The binder covered a patch of ClpS, the ATP-dependent Clp protease adapter protein, made up of a short loop and two helical stretches. Methionine and leucine side chains gave this surface a hydrophobic middle, with charged groups nearby.

The ClpS sequence: MHAHSQTRLTFNQDPPHEQEDGASGLAVEEAKPILQAPPMYKVVLFNDDYTPMDFVVEVLETFFSLNRELATKIMLTVHTEGRAVCGLFTRDIAETKATQVNQYARESQHPLLCEIEKDG

The starting binder, a nanobody (VHH): EVQLVESGGGLVQPGRSLTLSCAASGFDVRLYLVGWYRQAPGKQRELVAAILVDYIKYADSVKGRFTISRDNAKNSIYLQMNSLRPEDTALYYCARSKHWRGYGNPDVWGQGTQVTVSS

Predicted complex (target, then binder):
């Protein structure tokens, strides 16, 4: 389920200009470079004193496809470091993950907070 | 049903060793802060050792003598008690906490196993 419903100003490629051939001043629109990797985003969980540890592990297993061993280590990192990265994704996927986690936490009456951060 | 069952207590002489076991059922020991607590006569119950994943905490009075461990396959935790002293005499409990800083407020307790250190 896409949580982001609003308003990215999507700037499409400028329309090709129909330029007259043979006159001076003909402009050629260059294609956008496609070799540059898209920006990646961390999905981050934050510590709180109220969300049970087993719920945090459930979230990590369910929304990030982590096995029990890795999910429990990340859960411990959330508590000991105050935060932990759960995965690295493109922006749209990272936003979806954070929204799903926050919605699931709210539905389960837990204050667990999940946010995204640009990587790099 | 969530249960914790301690075993391995007994009467031992000072300087000897004893291993306590705690078998958990109804929950996965990996997901909870699980630990050993003890209550000597006339005293408040106190934390001895707790474990969560790779995190381990000991009371100052037992550091270097006691070792907590976890066996995920048996869903159990253990307390190896070496160099026992008469002041280690107590009823030893296994307990779990749902929250990271909850070792002062466990939500499930075992029945306890008596350890007596005496000549």
């Amino acid at each position: 389920m896409h949580a982001h419903s609003q308003t990215r100003l999507t700037f499409n490629q400028d329309p090709p200009h129909e330029q007259e051939d043979g006159a001076s001043g003909l402009a050629v629109e260059e294609a956008k470079p496609i070799l540059q990797a898209p920006p990646m985003y961390k999905v981050v969980l934050f510590n709180d004193d109220y969300t049970p540890m087993d719920f945090v592990v459930e979230v990590l297993e369910t929304f990030f496809s982590l096995n029990r061993e890795l999910a429990t280590k990340i859960m411990l990192t959330v508590h000991t470091e105050g935060r932990a990265v759960c995965g690295l994704f493109t922006r749209d996927i990272a936003e979806t993950k954070a929204t799903q986690v926050n919605q699931y936490a709210r539905e389960s009456q837990h204050p667990l907070l999940c946010e995204i951060e640009k990587d790099g | 049903e969530v249960q914790l069952v301690e075993s391995g207590g007994g009467l031992v002489q000072p300087g000897r060793s004893l291993t306590l076991s705690c078998a958990a059922s109804g929950f996965d020991v990996r997901l909870y802060l699980v630990g050993w607590y003890r209550q000597a006569p006339g005293k408040q119950r106190e934390l001895v050792a707790a474990i969560l994943v790779d995190y381990i905490k000991y009371a100052d009075s037992v550091k270097g003598r006691f070792t907590i461990s976890r066996d995920n396959a048996k869903n159990s935790i253990y307390l190896q008690m070496n160099s026992l002293r008469p002041e280690d005499t107590a009823l030893y409990y296994c307990a779990r906490s749902k929250h990271w800083r909850g070792y002062g407020n466990p939500d499930v307790w075992g029945q306890g196993t008596q350890v007596t250190v005496s000549s």

Residues are numbered sequentially along each chain, without an antibody scheme. At the start, CDR1 lay against target D54, V57 and R68, and CDR2 mainly against the helix carrying target T72, K73 and L76. CDR3 reached from target Y50 and P52 in the loop across to H79 and T80. Every structure was computed rather than measured, as was every judgment that an edit strengthened, weakened or preserved binding. Each variant was built on and compared with the reference, the best design up to that point.

## Round 1: Position 31

L31→G ranked far worse than the starting design. This CDR1 leucine had rested against target D54, V57 and R68, and with glycine the binder could not be placed reliably. Removing the side chain probably cost that packing and may also have loosened the loop.

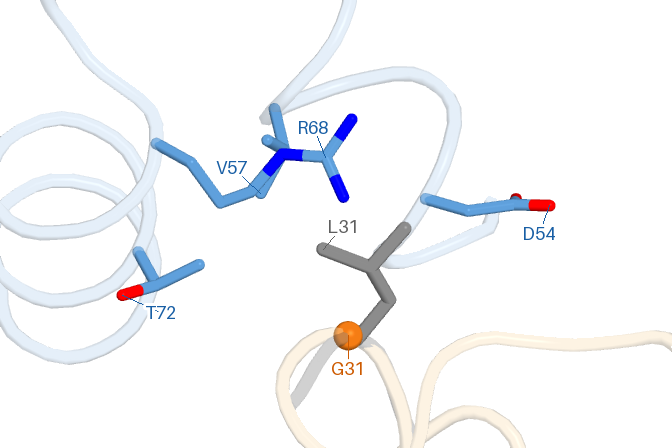
L31→G laid onto the earlier pose, with the old residue gray, the new one orange, and target D54, V57, R68 and T72 blue. Dashes in these pictures mark polar contacts in a single prediction; the discussion ignores those that don't recur across predictions.

## Round 2: Position 99

The calculation strongly favored H99→Y, which became the reference. In CDR3, histidine had met target Y50 and P52; tyrosine kept both and added T51. Its larger ring plausibly covered the target loop more fully, and proline and tyrosine are both good partners for an aromatic face.

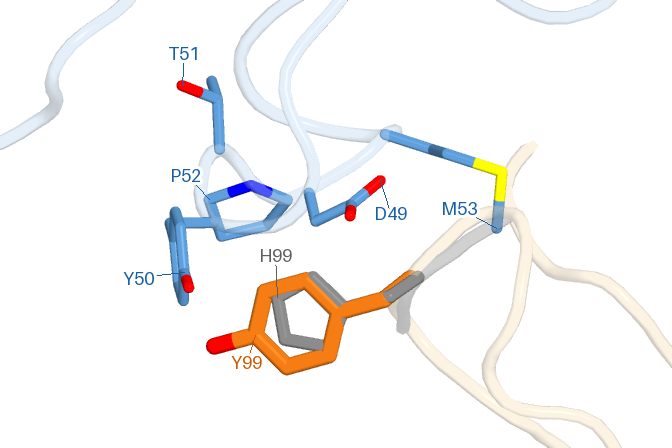
H99→Y beside target D49, Y50, T51, P52 and M53.

## Round 3: Position 53

V53→L ranked far better and was carried forward with Y99. This CDR2 side chain touched target T72, K73 and L76 both before and after, but the longer leucine may have fitted the helix more snugly.

The contacts of CDR1 changed as well. Binder R30 left the like-charged target R68 and formed a salt bridge with E69, while binder L31 gained target E69 and T72. Binder D28 lost its salt bridge to target R68. Some of the benefit may therefore have arisen away from the edited residue.

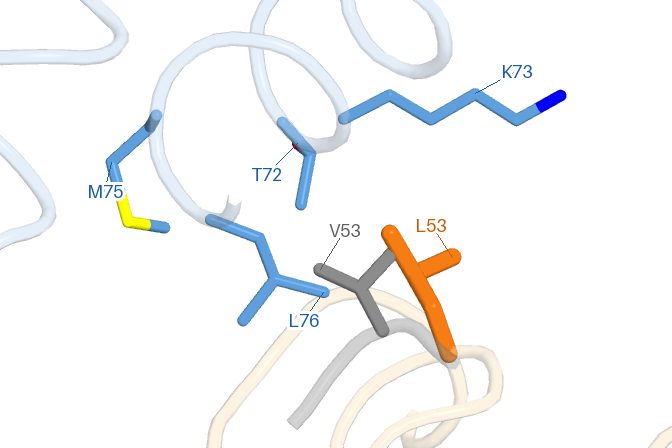
V53→L with target T72, K73, M75 and L76.

## Round 4: Position 100

W100→L was strongly disfavored. In the reference, this CDR3 tryptophan spanned target M53, L76, H79 and T80, bridging the two helical stretches. The leucine variant had no dependable placement, suggesting that a smaller hydrophobic group could not stand in for the broad indole.

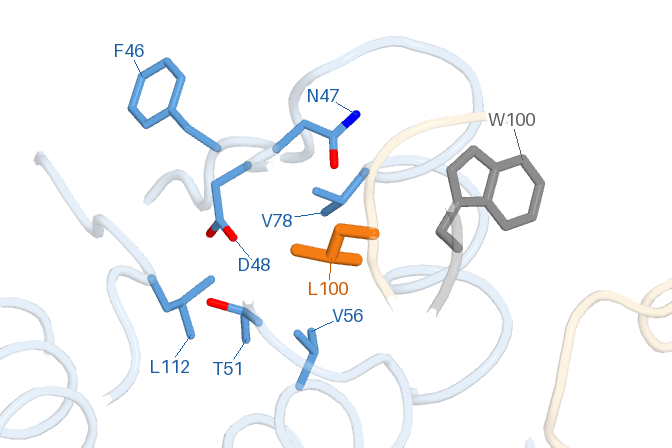
W100→L with target residues including F46, T51, V56 and V78.

## Round 5: Position 100

W100→T ranked far worse than the reference, and the model could not settle on a complex. Threonine is short, branched and partly polar, so it probably could not cover the distance from target M53 to H79 and T80.

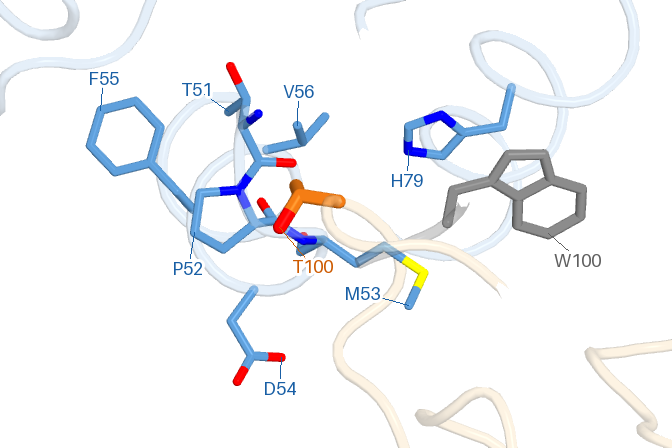
W100→T laid onto the earlier pose, near target P52, M53, V56 and H79.

## Round 6: Position 97

The calculation strongly disfavored S97→G. Serine and glycine alike only grazed target M53, yet the binder shifted, and its L31 lost contact with target E69. Binder D107 also moved away from the like-charged target D54. The direct contacts explain little here; glycine may have made the base of CDR3 too flexible.

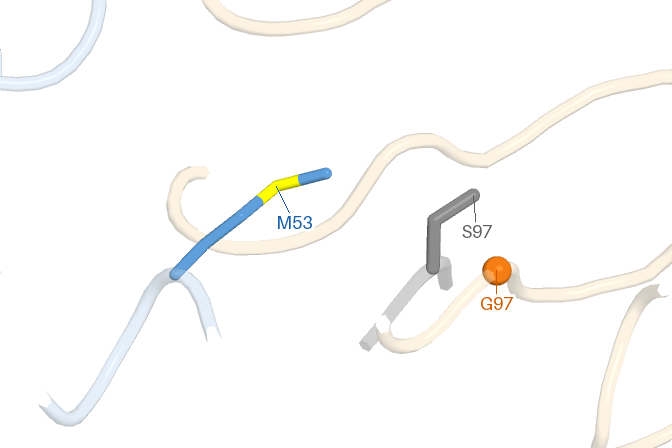
S97→G next to target M53.

## Round 7: Position 99

With Y99→V, the design ranked worse. Tyrosine had lain against target Y50, T51 and P52, whereas valine only brushed the stretch from D49 to M53, apparently too short to cover it. Binder D107 no longer sat near target D54, but any relief of repulsion did not compensate.

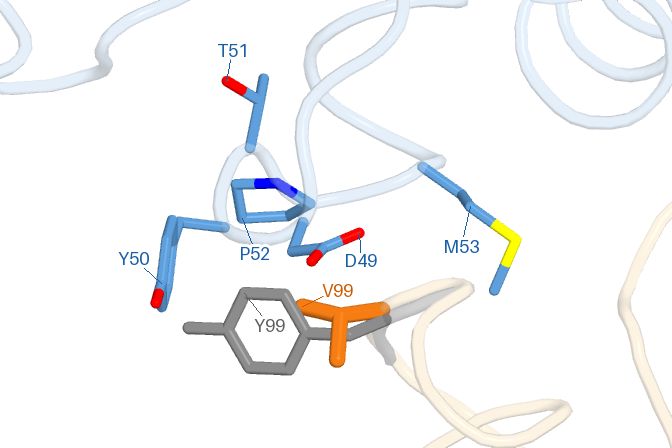
Y99→V along target residues D49 to M53.

## Round 8: Position 53

L53→T ranked far worse. Leucine's contacts with target T72, K73 and L76 gave way to an uncertain complex. Threonine resembles the original valine in shape, with a hydroxyl replacing one methyl group, so the series suggests that both reach and nonpolar character mattered here.

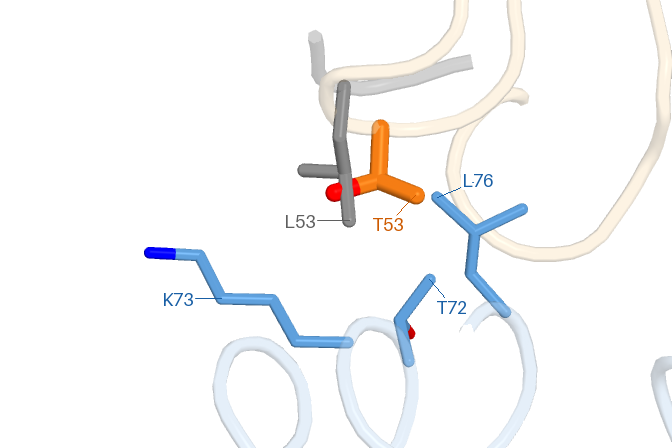
L53→T with target T72, K73 and L76.

## Round 9: Position 101

R101→N ranked about level with the reference and was not kept. The CDR3 arginine had formed a salt bridge with target D49; asparagine stayed against that residue and made a hydrogen bond instead. Elsewhere, binder L31 lost target E69, and binder D107 drew away from target D54. A neutral polar partner seemed sufficient for target D49.

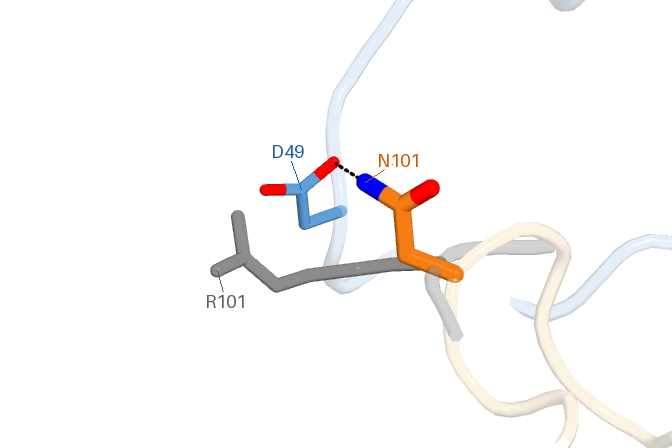
R101→N beside target D49.

## Round 10: Positions 99 and 100

Y99→G + W100→L was heavily disfavored. The pair removed the rings that had covered the target loop and the neighboring patch of M53, L76, H79 and T80, and no reliable arrangement emerged. Since W100→L alone had already ranked far worse, this round could not reveal the cost of the glycine.

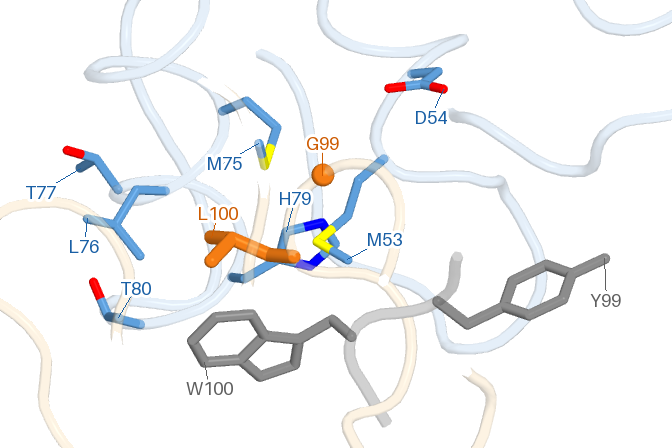
Y99→G + W100→L laid onto the earlier pose, near target M53, L76, H79 and T80.

## Round 11: Position 33

L33→V ranked far worse. This CDR1 leucine had leaned on target M53, and with valine the binder's position became uncertain. The shorter side chain may have fallen short of the methionine, or its branching near the backbone may have disturbed the binder's own packing.

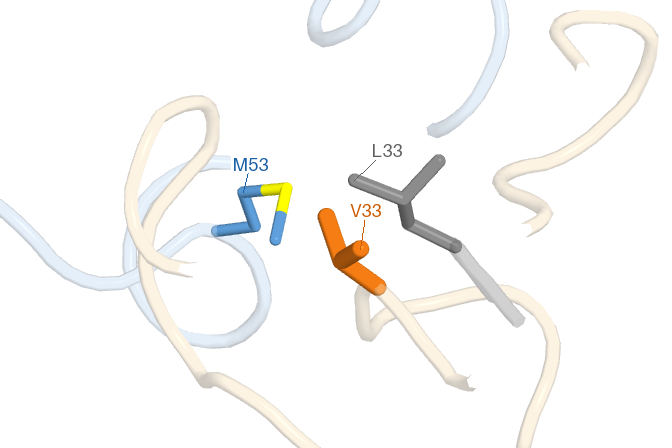
L33→V next to target M53.

## Round 12: Position 100

The calculation heavily disfavored W100→Q and gave no trustworthy complex. Glutamine can donate a hydrogen bond, as tryptophan can, but its flexible polar side chain probably offered too little flat, nonpolar surface to target M53 and L76.

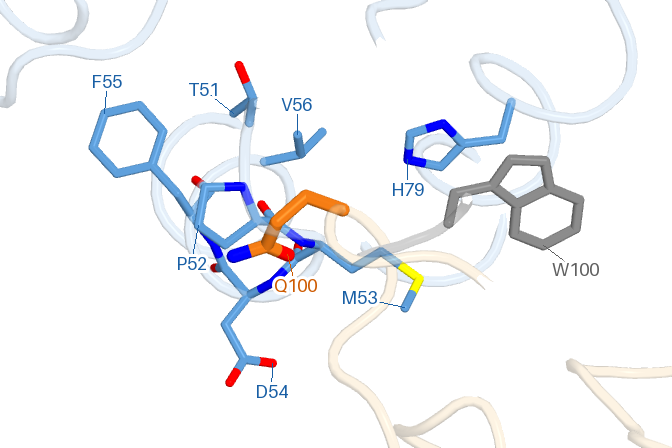
W100→Q laid onto the earlier pose, near target P52, M53, V56 and H79.

## Round 13: Position 100

W100→H ranked far worse, with the binding geometry left unresolved. Histidine retained an aromatic ring, but a smaller and more polar one. Aromatic character alone was apparently not enough to link target M53 with L76, H79 and T80.

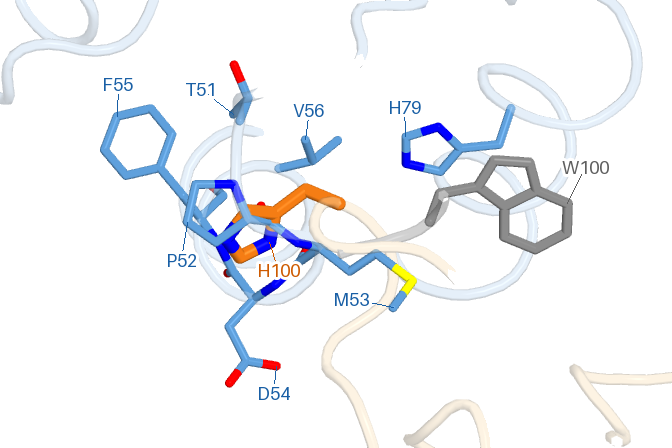
W100→H laid onto the earlier pose, with target T51 to V56 and H79.

## Round 14: Position 55

Y55→I was strongly disfavored. In the reference, this CDR2 tyrosine lay across target L76 and T80, a helical turn apart. The isoleucine variant could not be positioned with confidence, perhaps because a compact, branched side chain could not cover both as the ring had.

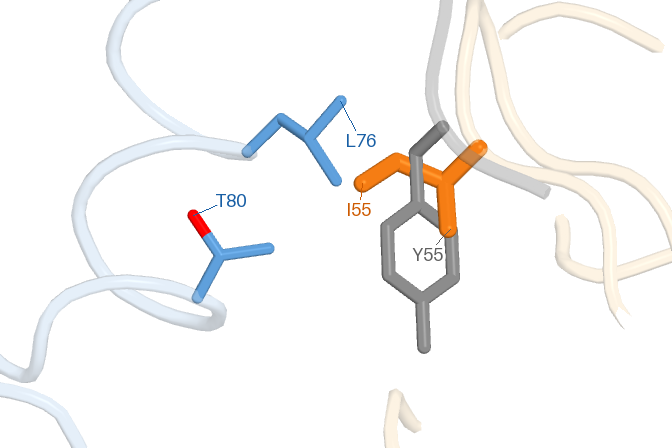
Y55→I with target L76 and T80.

## Round 15: Positions 31 and 32

L31→Y + Y32→S left the ranking essentially unchanged, and the reference stood. Tyrosine at 31 kept leucine's contacts with target R68, E69 and T72. Binder Y32 had by now only skimmed target D54 and R68, and serine made no lasting contact.

The salt bridge from binder R30 to target E69 disappeared, as did the close approach of binder D107 to target D54. Position 31 seemed to accept another bulky residue, although the two edits could have offset each other.

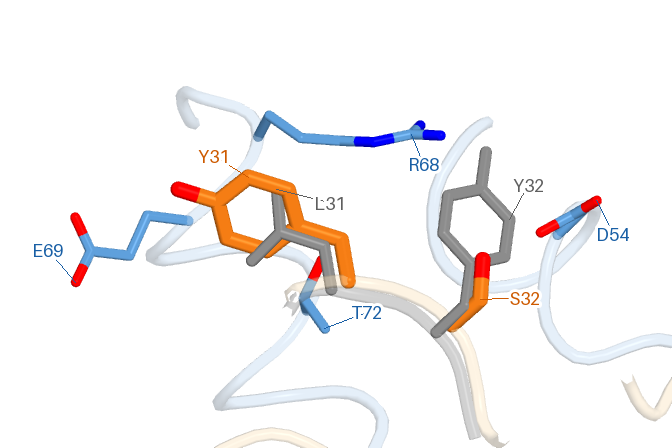
L31→Y + Y32→S with target D54, R68, E69 and T72.

## Round 16: Positions 52 and 57

L52→I + K57→E ranked better, and both CDR2 edits entered the reference. Isoleucine met target L76 as leucine had, while neither lysine nor glutamate at 57 touched the target consistently. These contacts do not explain the gain, and neither edit can be credited alone.

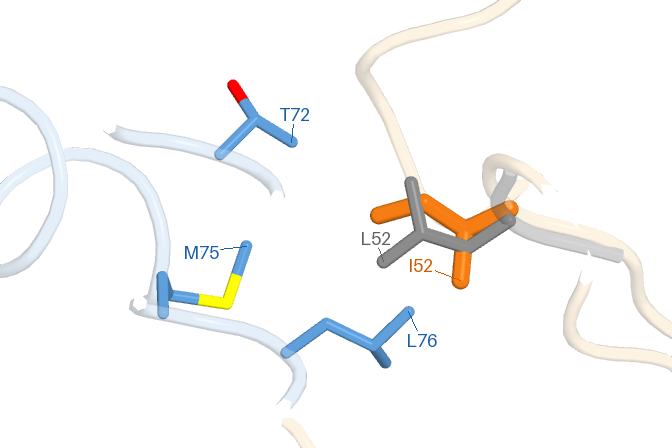
L52→I with target T72, M75 and L76.

## Round 17: Position 100

Made on the new reference, W100→L ranked far worse. Tryptophan had still spanned target M53, L76, H79 and T80, and leucine again left the complex ill defined. The changes in CDR2 had apparently not reduced the need for the large ring.

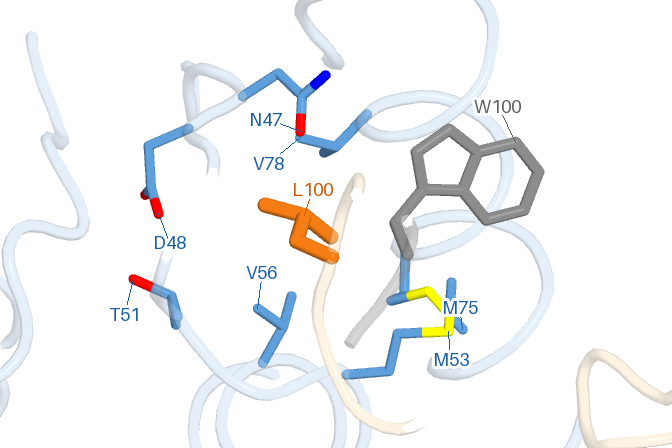
W100→L with target residues including T51, M53, M75 and V78.

## Round 18: Position 99

Y99→G on its own was strongly disfavored by the calculation. Without the ring against target Y50, T51 and P52, the binder found no convincing placement. This was a heavier penalty than valine's, consistent with losing all side-chain packing and perhaps loosening CDR3.

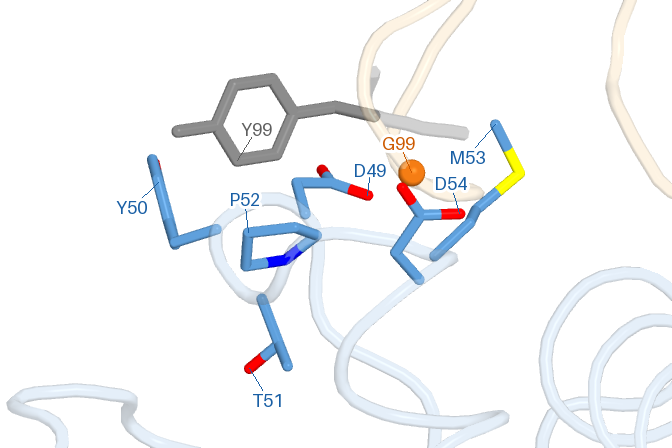
Y99→G laid onto the earlier pose, along target residues D49 to D54.

## The best design and what ClpS favors

The best design came from round 16. It carried L52→I + V53→L + K57→E + H99→Y, ranked far better than the start, and had a confidently predicted interface.

Its sequence: EVQLVESGGGLVQPGRSLTLSCAASGFDVRLYLVGWYRQAPGKQRELVAAIILDYIEYADSVKGRFTISRDNAKNSIYLQMNSLRPEDTALYYCARSKYWRGYGNPDVWGQGTQVTVSS

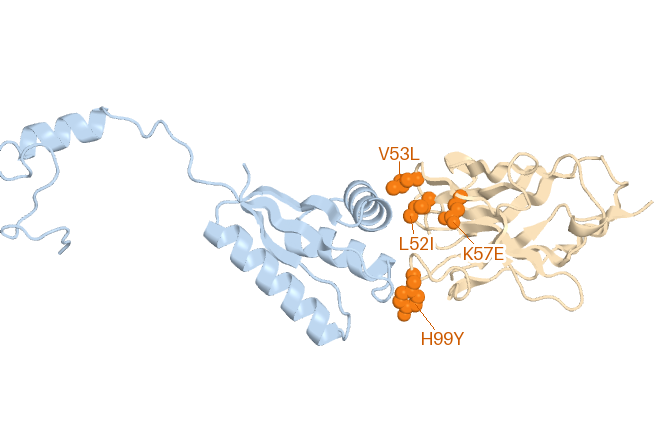
The whole final complex, with ClpS pale blue, the binder pale orange, and side chains that differ from the start as orange spheres.

The predictions favored two large aromatic residues side by side in CDR3: tyrosine at 99 over target Y50, T51 and P52, and tryptophan at 100 across target M53, L76, H79 and T80. Next to them, binder K98 made a hydrogen bond from its backbone to that of target M53. Along the target helix from T72 to T80, the preferred binder residues were leucine at 53 and tyrosine at 55, with isoleucine at 52 favored in combination with glutamate at 57. In CDR1, the calculation preferred leucine at 33 against target M53 and a bulky side chain at 31 near target R68.

Individual salt bridges appeared less decisive, since variants lacking those of binder R30 or R101 ranked about the same. What the predictions argued against was glycine at binder positions 31, 97 or 99, a small polar residue at 53, and smaller side chains at 33, 55, 99 or 100, even hydrophobic ones.